# Substitutions in a nanobody against a Lishizhenia phosphohistidine phosphatase

A cysteine, set between a leucine and a phenylalanine on a β-strand, marked this site on the phosphohistidine phosphatase from Lishizhenia. Nearby lay a loop bearing adjacent acidic residues. The binder was a 126-residue nanobody (VHH), numbered sequentially rather than by an antibody scheme.

Target sequence: MKLFLLRHAKTQKPGKNQDDFDRDLMEKGIKQCALLSDYFSSKNYNIPTVHCSTAQRTQHTYARIKNSLSSHQLHLHNELYLPSRTEMLKFVWEQKGGDDMMIIGHNNGISDLAMYFLDEPLMLSTGGLVVLEFPFESWAECSKATALCFDLYLPQVV

Starting nanobody: QVQLQESGGGLVQAGGSLTLSCAVSGLTDSIKIMGWFRQAPGKEREFVAAIRRKSGSAYYTDSVKGRFTISRDNAKNTVFLQMNSLKPEDTAVYYCAARVLRGITPYYAAEAYDYWGQGTQVTVSS

Computed backbone of the complex, before any changes:
Amino acid sequence: MKLFLLRHAKTQKPGKNQDDFDRDLMEKGIKQCALLSDYFSSKNYNIPTVHCSTAQRTQHTYARIKNSLSSHQLHLHNELYLPSRTEMLKFVWEQKGGDDMMIIGHNNGISDLAMYFLDEPLMLSTGGLVVLEFPFESWAECSKATALCFDLYLPQVV
Amino acid sequence: QVQLQESGGGLVQAGGSLTLSCAVSGLTDSIKIMGWFRQAPGKEREFVAAIRRKSGSAYYTDSVKGRFTISRDNAKNTVFLQMNSLKPEDTAVYYCAARVLRGITPYYAAEAYDYWGQGTQVTVSS
Repeated sequence: MKLFLLRHAKTQKPGKNQDDFDRDLMEKGIKQCALLSDYFSSKNYNIPTVHCSTAQRTQHTYARIKNSLSSHQLHLHNELYLPSRTEMLKFVWEQKGGDDMMIIGHNNGISDLAMYFLDEPLMLSTGGLVVLEFPFESWAECSKATALCFDLYLPQVV
Repeated sequence: QVQLQESGGGLVQAGGSLTLSCAVSGLTDSIKIMGWFRQAPGKEREFVAAIRRKSGSAYYTDSVKGRFTISRDNAKNTVFLQMNSLKPEDTAVYYCAARVLRGITPYYAAEAYDYWGQGTQVTVSS
């Protein structure tokens, strides 16, 4: 059972009077999405479900990589907008079945969740992907230090 | 420093069972993950199974899932690989490995492991 944790790609600095929720990808972020798309195309991952934060930057990260992913269903979640590690852990426990899934979200919660499951220091950069593997068939069984790293990809824009 | 010694290898008929042991000595409390790898003649060393020392969470390559079981006895500093329903393609030298250094290198990569045993031969006849 694999959990794909993807931090959204690099965003613009906040504009005057711009809501954080509405911040969008900058040129570096668009290039990171292109690198992510190439990476997913090379890997042949099967990810039946994608859970994405409702923030503009996470949805636009998804939109730019979606064609490089295998056939999947997308679900948008307000509770994945800037959640704590504890809130993200509860979200994971509530997912039914044992199918592989992706979460597209935000630091620091997404990195804190990865560190919780791995029991290793990790801070995802923008557009960073970590793939965690669990020895379980249910998301409700996932707890501290019960994952191992299956893959790590940090896009580097030159 | 950590020292690893495998035992329990041998010749077994297809469909048979075998238990490998790995005796662990030295700074055993520093070990995070124990693993089993195997290498058939003319092939690269491949991942078989891993276990987290503290939690006992176990991970397997697909070809051995449901047939092999990794376990540990922390009081005796021993890691086991129970191999059931053995096939001729399971024939290999089996290596015990230990990860001590912190990091996130993928658990199936040989580079994730800091210490290695000498290996024990397993031969499965048809």

All structures, and all gains, losses and ties in binding, were computed rather than measured. Each step altered the baseline, the best design up to that point. Substitutions always refer to the binder.

## Step 1: p.Tyr59His

Tyr59 in CDR2 rested on the target's Pro135 and Leu148 and hydrogen-bonded to the Thr146 backbone. The variant was predicted to associate about as readily as the baseline and was not kept. Histidine lost the hydrogen bond but added contact with the target's Glu133 and Phe134, which may have compensated.

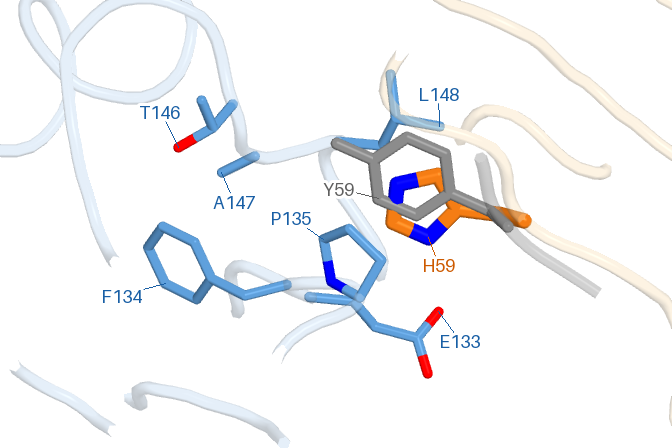
p.Tyr59His near the target's Glu133, Pro135 and Leu148, with the old side chain gray, the new one orange and target residues blue. The close-ups each come from a single predicted structure, whose polar contacts are dashed; the text counts only contacts that most of the models share.

## Step 2: p.Tyr59Ser + p.Tyr107Trp

Tyr59 again changed, alongside Tyr107 in CDR3, which lay against the target's Glu133 and Leu148, hydrogen-bonded to Glu133 and paired backbones with Cys149. Predicted affinity sank far below the baseline, and no reliable pose emerged. Serine removed a ring and tryptophan enlarged one, so either lost packing or crowding could have been responsible.

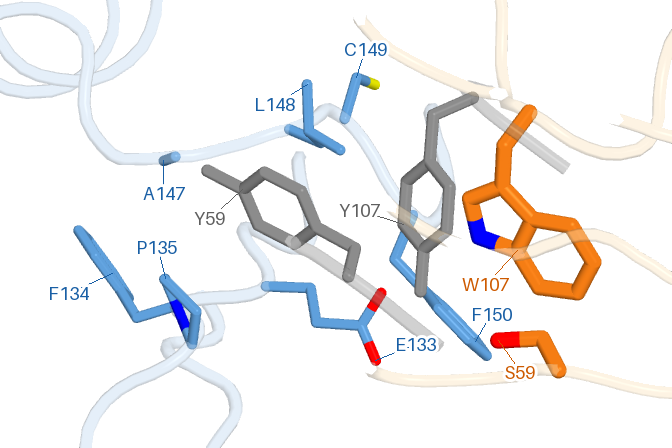
p.Tyr59Ser + p.Tyr107Trp with the target's Glu133, Pro135, Leu148 and Cys149.

## Step 3: p.Ile104Val + p.Tyr107Val

Ile104 in CDR3 touched the target's Glu120, Leu122 and Leu152, while Tyr107 spanned Glu133 and Leu148. The modelled complex appeared less stable than the baseline. Its arrangement was too uncertain to read. Both side chains shrank, and valine could not supply tyrosine's hydroxyl, but the pair left individual effects unresolved.

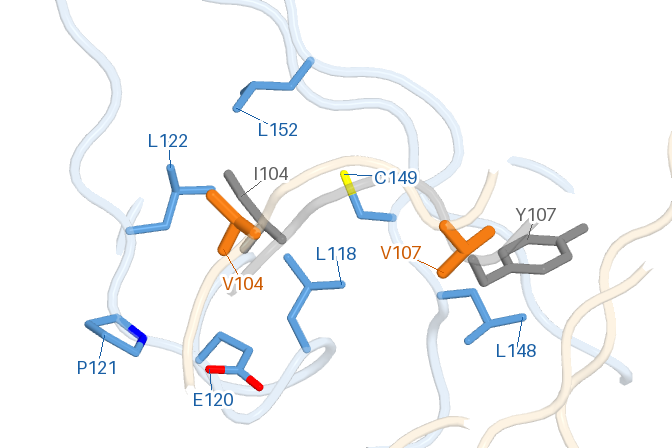
p.Ile104Val + p.Tyr107Val with the target's Leu122, Leu148, Cys149 and Leu152.

## Step 4: p.Lys32Arg

Lys32 in CDR1 only grazed the target's Glu120. The variant engaged the target more strongly in the prediction and became the baseline. Arg32 formed salt bridges with the target's Asp119 and Glu120 and hydrogen-bonded to the Asp119 backbone, while the binder's Arg102 also bridged to Asp119. The broad guanidinium group probably spanned this acidic loop better than lysine's amine.

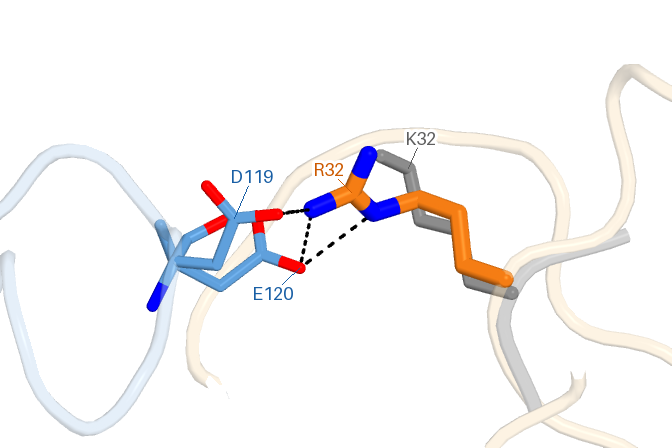
p.Lys32Arg beside the target's Asp119 and Glu120.

## Step 5: p.Gly103Ala

The backbone of Gly103 in CDR3 hydrogen-bonded to the target's Glu120. The variant was expected to bind about as well as the baseline, so glycine stayed. That bond disappeared, as did the binder's Arg102 bridge to Asp119 and Pro106 contact with Cys149. The binder's Ile104 reached Cys149 instead, perhaps offsetting the losses.

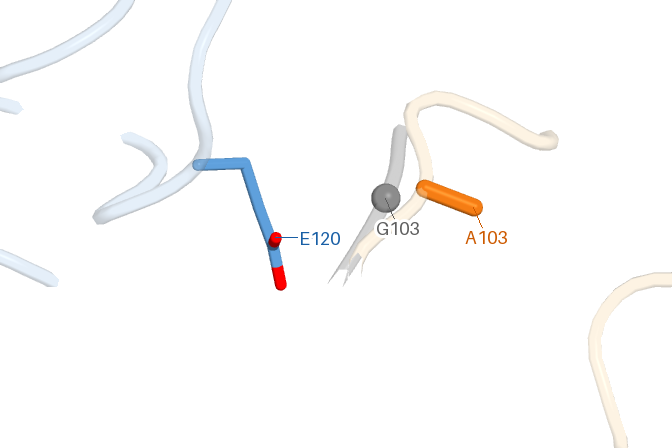
p.Gly103Ala next to the target's Glu120.

## Step 6: p.Arg32His + p.Pro106Tyr

Arg32 held the target's Asp119 and Glu120, and Pro106 in CDR3 sat against Cys149 and Phe150. The variant was predicted to associate far less readily than the baseline. No dependable pose was found. Histidine is shorter and mostly neutral, and tyrosine lacks proline's backbone restraint; either change might have unsettled the interface.

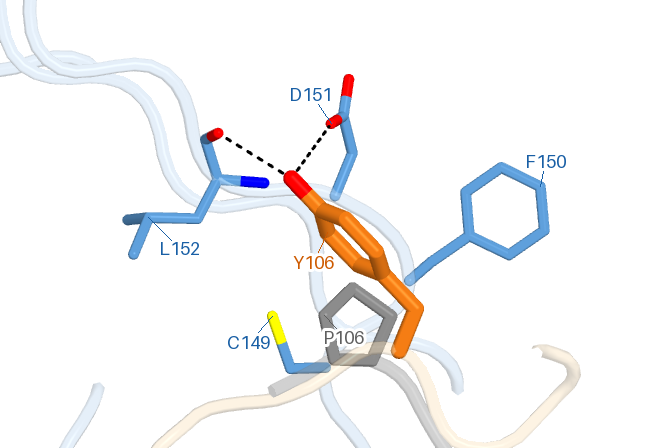
p.Pro106Tyr by the target's Cys149, Phe150, Asp151 and Leu152.

## Step 7: p.Ile33Leu + p.Tyr108Phe

Ile33 in CDR1 touched the target's Leu148. Tyr108 in CDR3 leaned on Phe150 and hydrogen-bonded to its backbone. Computed affinity fell below the baseline. Both replacements kept their packing partners, but the hydrogen bond vanished and the binder's Arg52 stopped packing against Ala145. The missing hydroxyl was a plausible cause, though it was not tested alone.

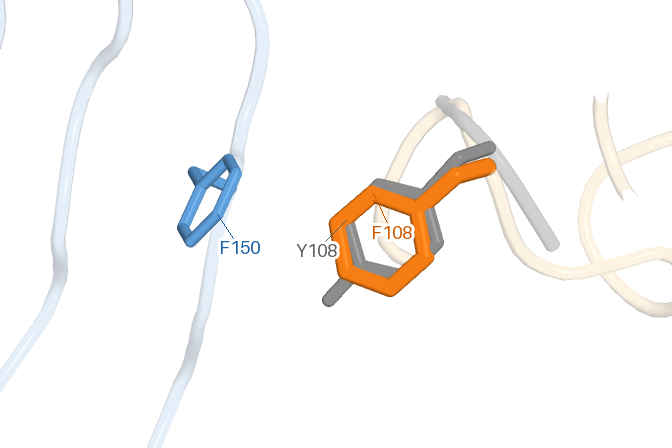
p.Tyr108Phe against the target's Phe150.

## Step 8: p.Arg102Thr

Arg102 in CDR3 formed salt bridges with the target's Asp119 and Glu120, bonded to the Asp119 backbone and touched Pro121. The predicted complex appeared about as stable as the baseline, which was retained. Threonine kept only the Pro121 contact. The lost bridges apparently added little, perhaps because the binder's Arg32 already served the same acids.

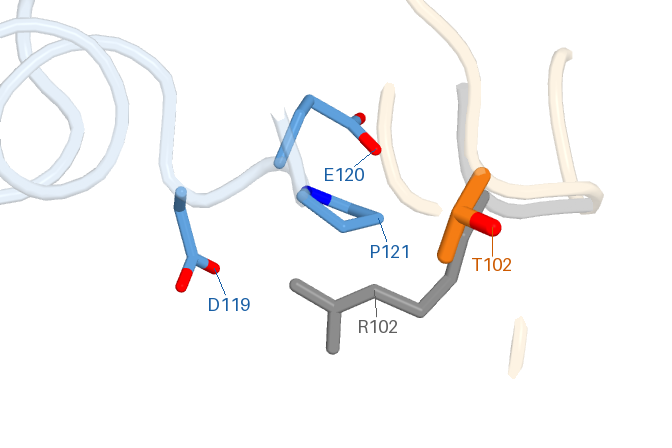
p.Arg102Thr near the target's Asp119, Glu120 and Pro121.

## Step 9: p.Ile33Phe + p.Ile104Val

Ile33 met the target's Leu148, and Ile104 met Glu120, Leu122 and Leu152. In the model, the variant engaged the target far more strongly, and both substitutions entered the baseline. Phe33 stayed on Leu148, while Val104 left Glu120 and nestled among Leu118, Leu122, Cys149 and Leu152. Better nonpolar fit may have outweighed the loss of the binder's Arg102 bridge to Asp119, though neither substitution could be credited alone. Valine's presence here also cast suspicion on p.Tyr107Val in step 3.

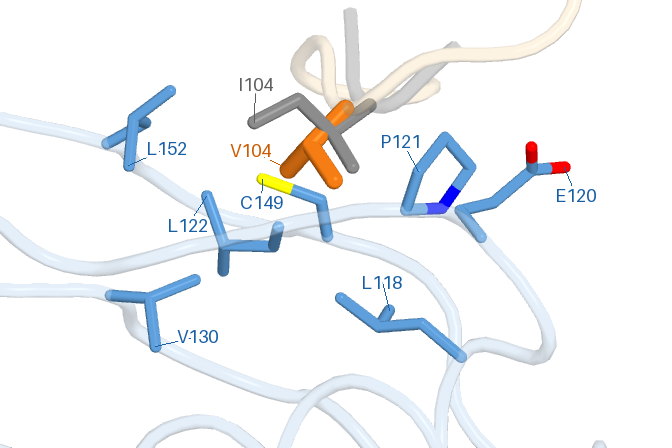
p.Ile104Val among the target's Leu118, Leu122, Cys149 and Leu152.

## Step 10: p.Val104Glu + p.Tyr107Glu

Val104 occupied the target's leucine-rich patch, and Tyr107 now touched Phe150 as well as Glu133, Leu148 and Cys149. The variant was expected to bind far less tightly than the baseline, and it yielded no trustworthy pose. Placing carboxylates against nonpolar residues and near the target's Glu133 probably incurred both desolvation and repulsion.

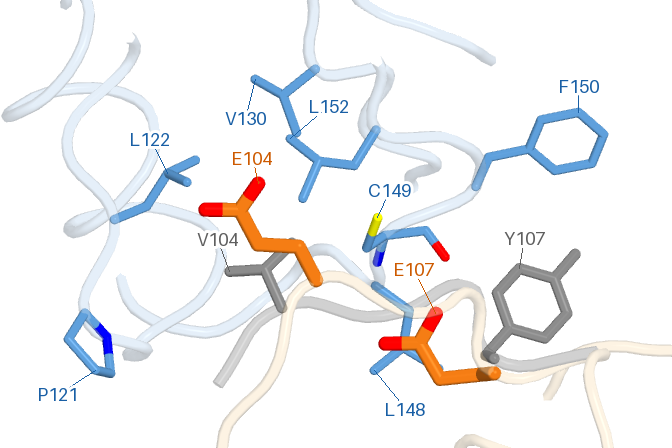
p.Val104Glu + p.Tyr107Glu laid onto the earlier design's pose, with the target's Leu122, Leu148, Cys149 and Leu152.

## Step 11: p.Pro106Ile + p.Tyr107Gly

Pro106 rested on the target's Phe150, and Tyr107 covered Glu133, Leu148 and Phe150. The variant was predicted to associate less readily than the baseline. Ile106 merely brushed the strand, and Gly107 kept only the backbone pairing with Cys149. New salt bridges, from the binder's Lys65 to Glu133 and Arg99 to Glu120, apparently could not replace the lost packing.

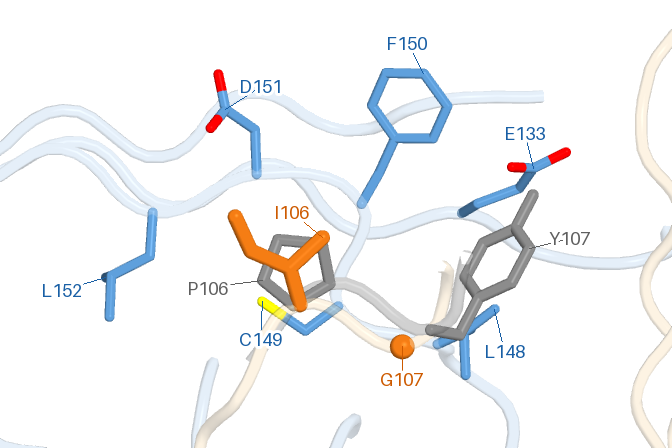
p.Pro106Ile + p.Tyr107Gly along the target's Glu133, Leu148, Cys149 and Phe150.

## Step 12: p.Val104Tyr + p.Tyr108Leu

Val104 contacted the target's Leu118, Leu122, Cys149 and Leu152, while Tyr108 touched and hydrogen-bonded to Phe150. Modelled affinity dropped below the baseline. Tyr104 gave up Leu118 and Cys149 for Pro121, suggesting it was too bulky to sit as valine had. Leu108 kept the Phe150 packing without the hydrogen bond, which may also have cost something.

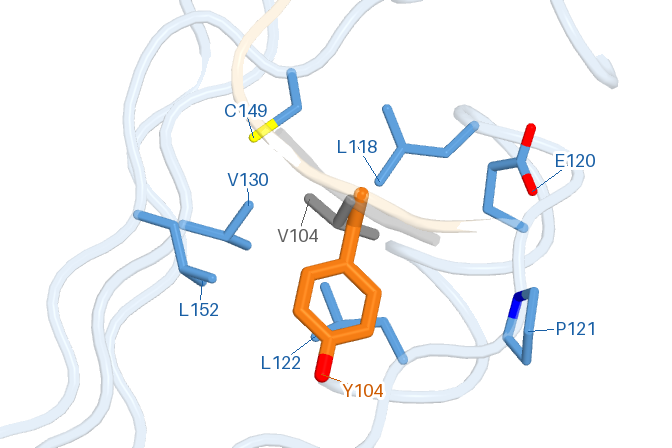
p.Val104Tyr with the target's Leu118, Pro121, Leu122, Cys149 and Leu152.

## Step 13: p.Arg32Lys + p.Arg52Lys

Arg32 bridged the target's Asp119 and Glu120. Arg52 in CDR2 hydrogen-bonded to the backbones of Leu118, Ala145 and Ala147 and lay against Ala145 and Leu148. The computed complex appeared far less stable than the baseline. Lys52 reproduced arginine's contacts, whereas Lys32 made no lasting ones and the binder's Arg102 lost its bridge to Glu120. Together with step 4, this pointed to position 32.

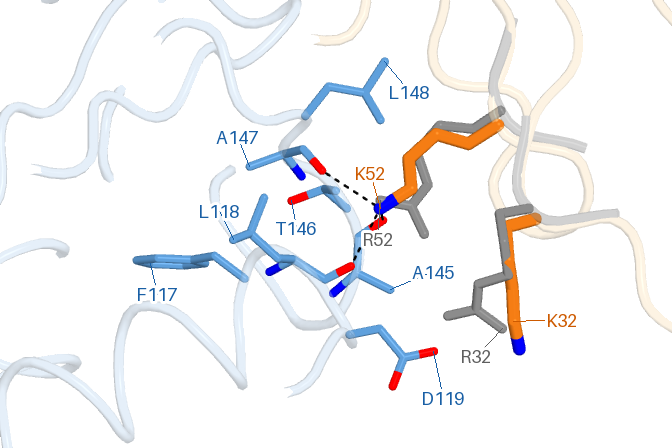
p.Arg32Lys + p.Arg52Lys with the target's Leu118, Asp119, Ala145 and Ala147.

## Step 14: p.Arg52Phe

Arg52 donated hydrogen bonds to the target's backbone at Leu118, Ala145 and Ala147. The variant was predicted to engage the target far less strongly than the baseline. It could not be placed with confidence. A phenyl ring has no donors, so it presumably left those carbonyls unsatisfied.

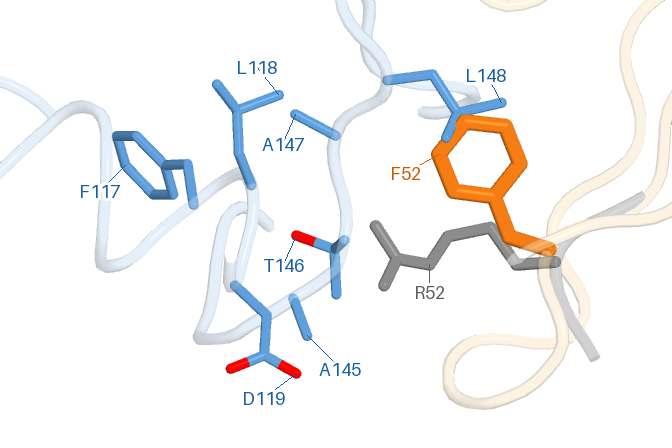
p.Arg52Phe laid onto the earlier design's pose, near the target's Leu118, Ala145 and Ala147.

## Step 15: p.Arg52Lys + p.Tyr108Arg

Arg52 held the same target carbonyls, and Tyr108 lay on Phe150, bonded to its backbone. The variant was expected to bind more tightly and became the baseline. Lys52 again preserved arginine's contacts. Arg108 stayed on Phe150 and exchanged the hydrogen bond for a salt bridge with the target's Glu133. That bridge was a plausible source of the gain, although the substitutions were not separated.

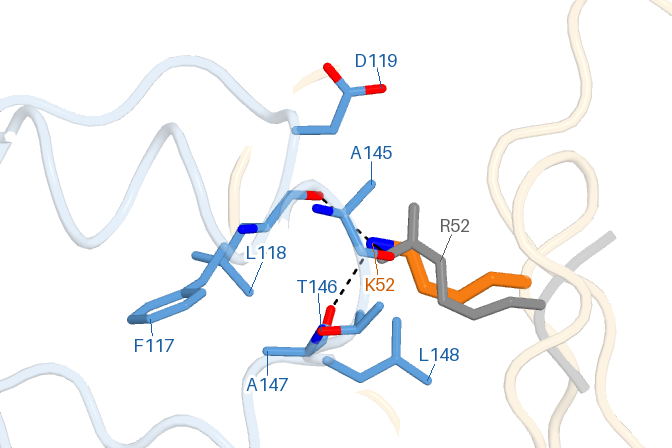
p.Arg52Lys by the target's Leu118, Ala145, Ala147 and Leu148.

## Step 16: p.Tyr107Leu

Tyr107 hydrogen-bonded to the target's Glu133 and lay across Glu133, Leu148, Cys149 and Phe150. The variant was predicted to associate far less readily than the baseline. Leucine kept only the Leu148 contact and backbone pairing with Cys149. The binder's Phe33 and Lys52 also lost Leu148, and Arg32 its bridge to Asp119, suggesting that tyrosine helped seat the wider interface.

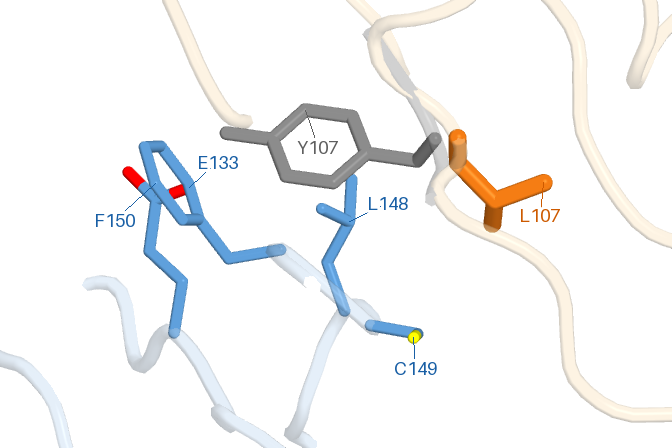
p.Tyr107Leu with the target's Glu133, Leu148, Cys149 and Phe150.

## Step 17: p.Arg32Asp + p.Phe33Met

Arg32 paired with the target's Asp119 and Glu120, and Phe33 rested on Leu148. Predicted affinity fell far below the baseline. Met33 still touched Leu148, but Asp32 put a negative charge near Glu120, and the binder's Lys52 lost its hold on Ala145. Charge reversal was the likelier cause.

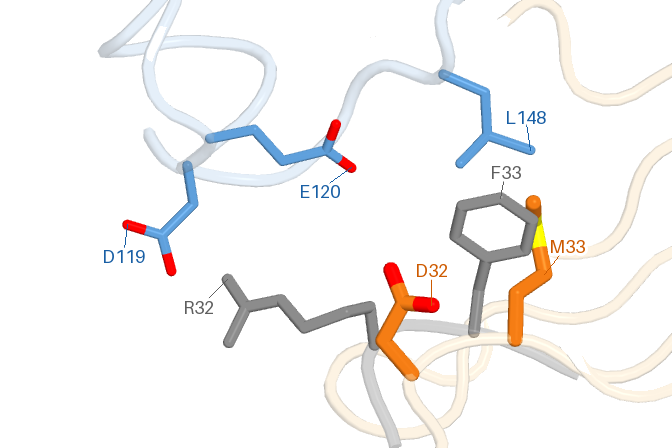
p.Arg32Asp + p.Phe33Met near the target's Asp119, Glu120 and Leu148.

## Step 18: p.Ser55Asn + p.Ser57Leu

In CDR2, Ser55 hydrogen-bonded to the target's Ala145 backbone, while Ser57 scarcely reached Pro135 and Thr146. The modelled complex appeared more stable than the baseline, and both substitutions were kept. Asn55 preserved the hydrogen bond, and Leu57 settled against the target's Pro135, Phe136 and Thr146. The added nonpolar contact probably helped, though it was not tested separately.

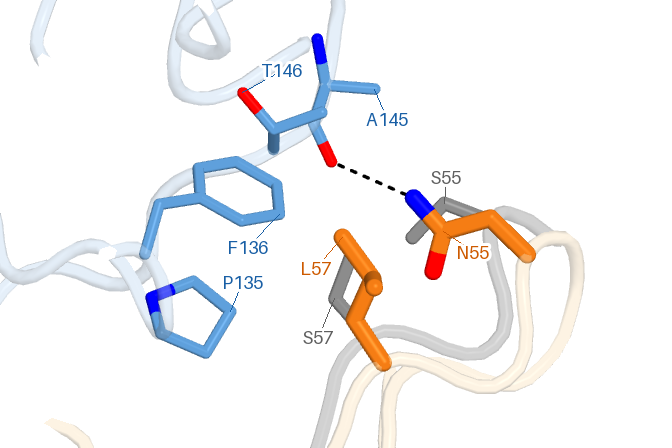
p.Ser55Asn + p.Ser57Leu with the target's Pro135, Phe136, Ala145 and Thr146.

## The resulting design

The best design came from step 18 and carried p.Lys32Arg + p.Ile33Phe + p.Arg52Lys + p.Ser55Asn + p.Ser57Leu + p.Ile104Val + p.Tyr108Arg. It was predicted to bind far better than the starting nanobody, with a confidently modelled interface.

Final nanobody: QVQLQESGGGLVQAGGSLTLSCAVSGLTDSIRFMGWFRQAPGKEREFVAAIKRKNGLAYYTDSVKGRFTISRDNAKNTVFLQMNSLKPEDTAVYYCAARVLRGVTPYRAAEAYDYWGQGTQVTVSS

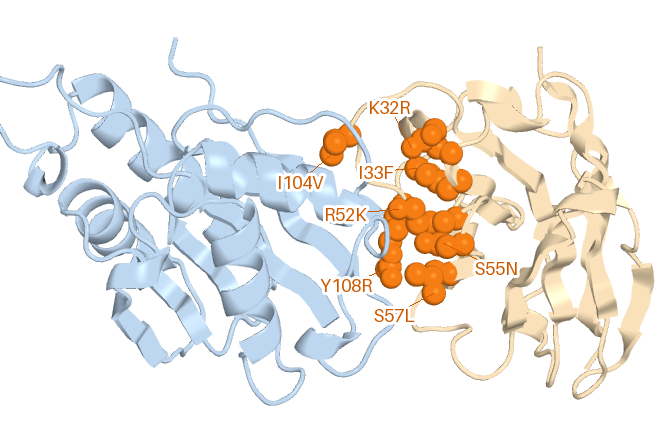
The whole final complex, with the target pale blue, the binder pale orange and side chains that differ from the start as orange spheres.

## What the predictions favored

The clearest preferences were at binder positions 32, 52 and 107. The predictions favored arginine at 32 for the target's Asp119 and Glu120, and a long cationic donor at 52, lysine or arginine, for the carbonyls of Leu118, Ala145 and Ala147. At 107 they favored tyrosine, bonding to Glu133 and covering the strand around Cys149; every variant that replaced it fared worse.

On evidence from paired substitutions, they also favored phenylalanine at 33 on the target's Leu148, compact valine at 104 by Leu118 and Leu122, arginine at 108 for Glu133 and Phe150, and leucine at 57 by Pro135 and Phe136, with asparagine at 55 bonding to Ala145. Histidine at 59, threonine at 102 and alanine at 103 were tolerated.

The predictions argued against phenylalanine at 52 and leucine at 107 and, less directly, against acids at 32, 104 or 107, a bulky ring at 104, losing proline at 106, and purely nonpolar side chains at 108.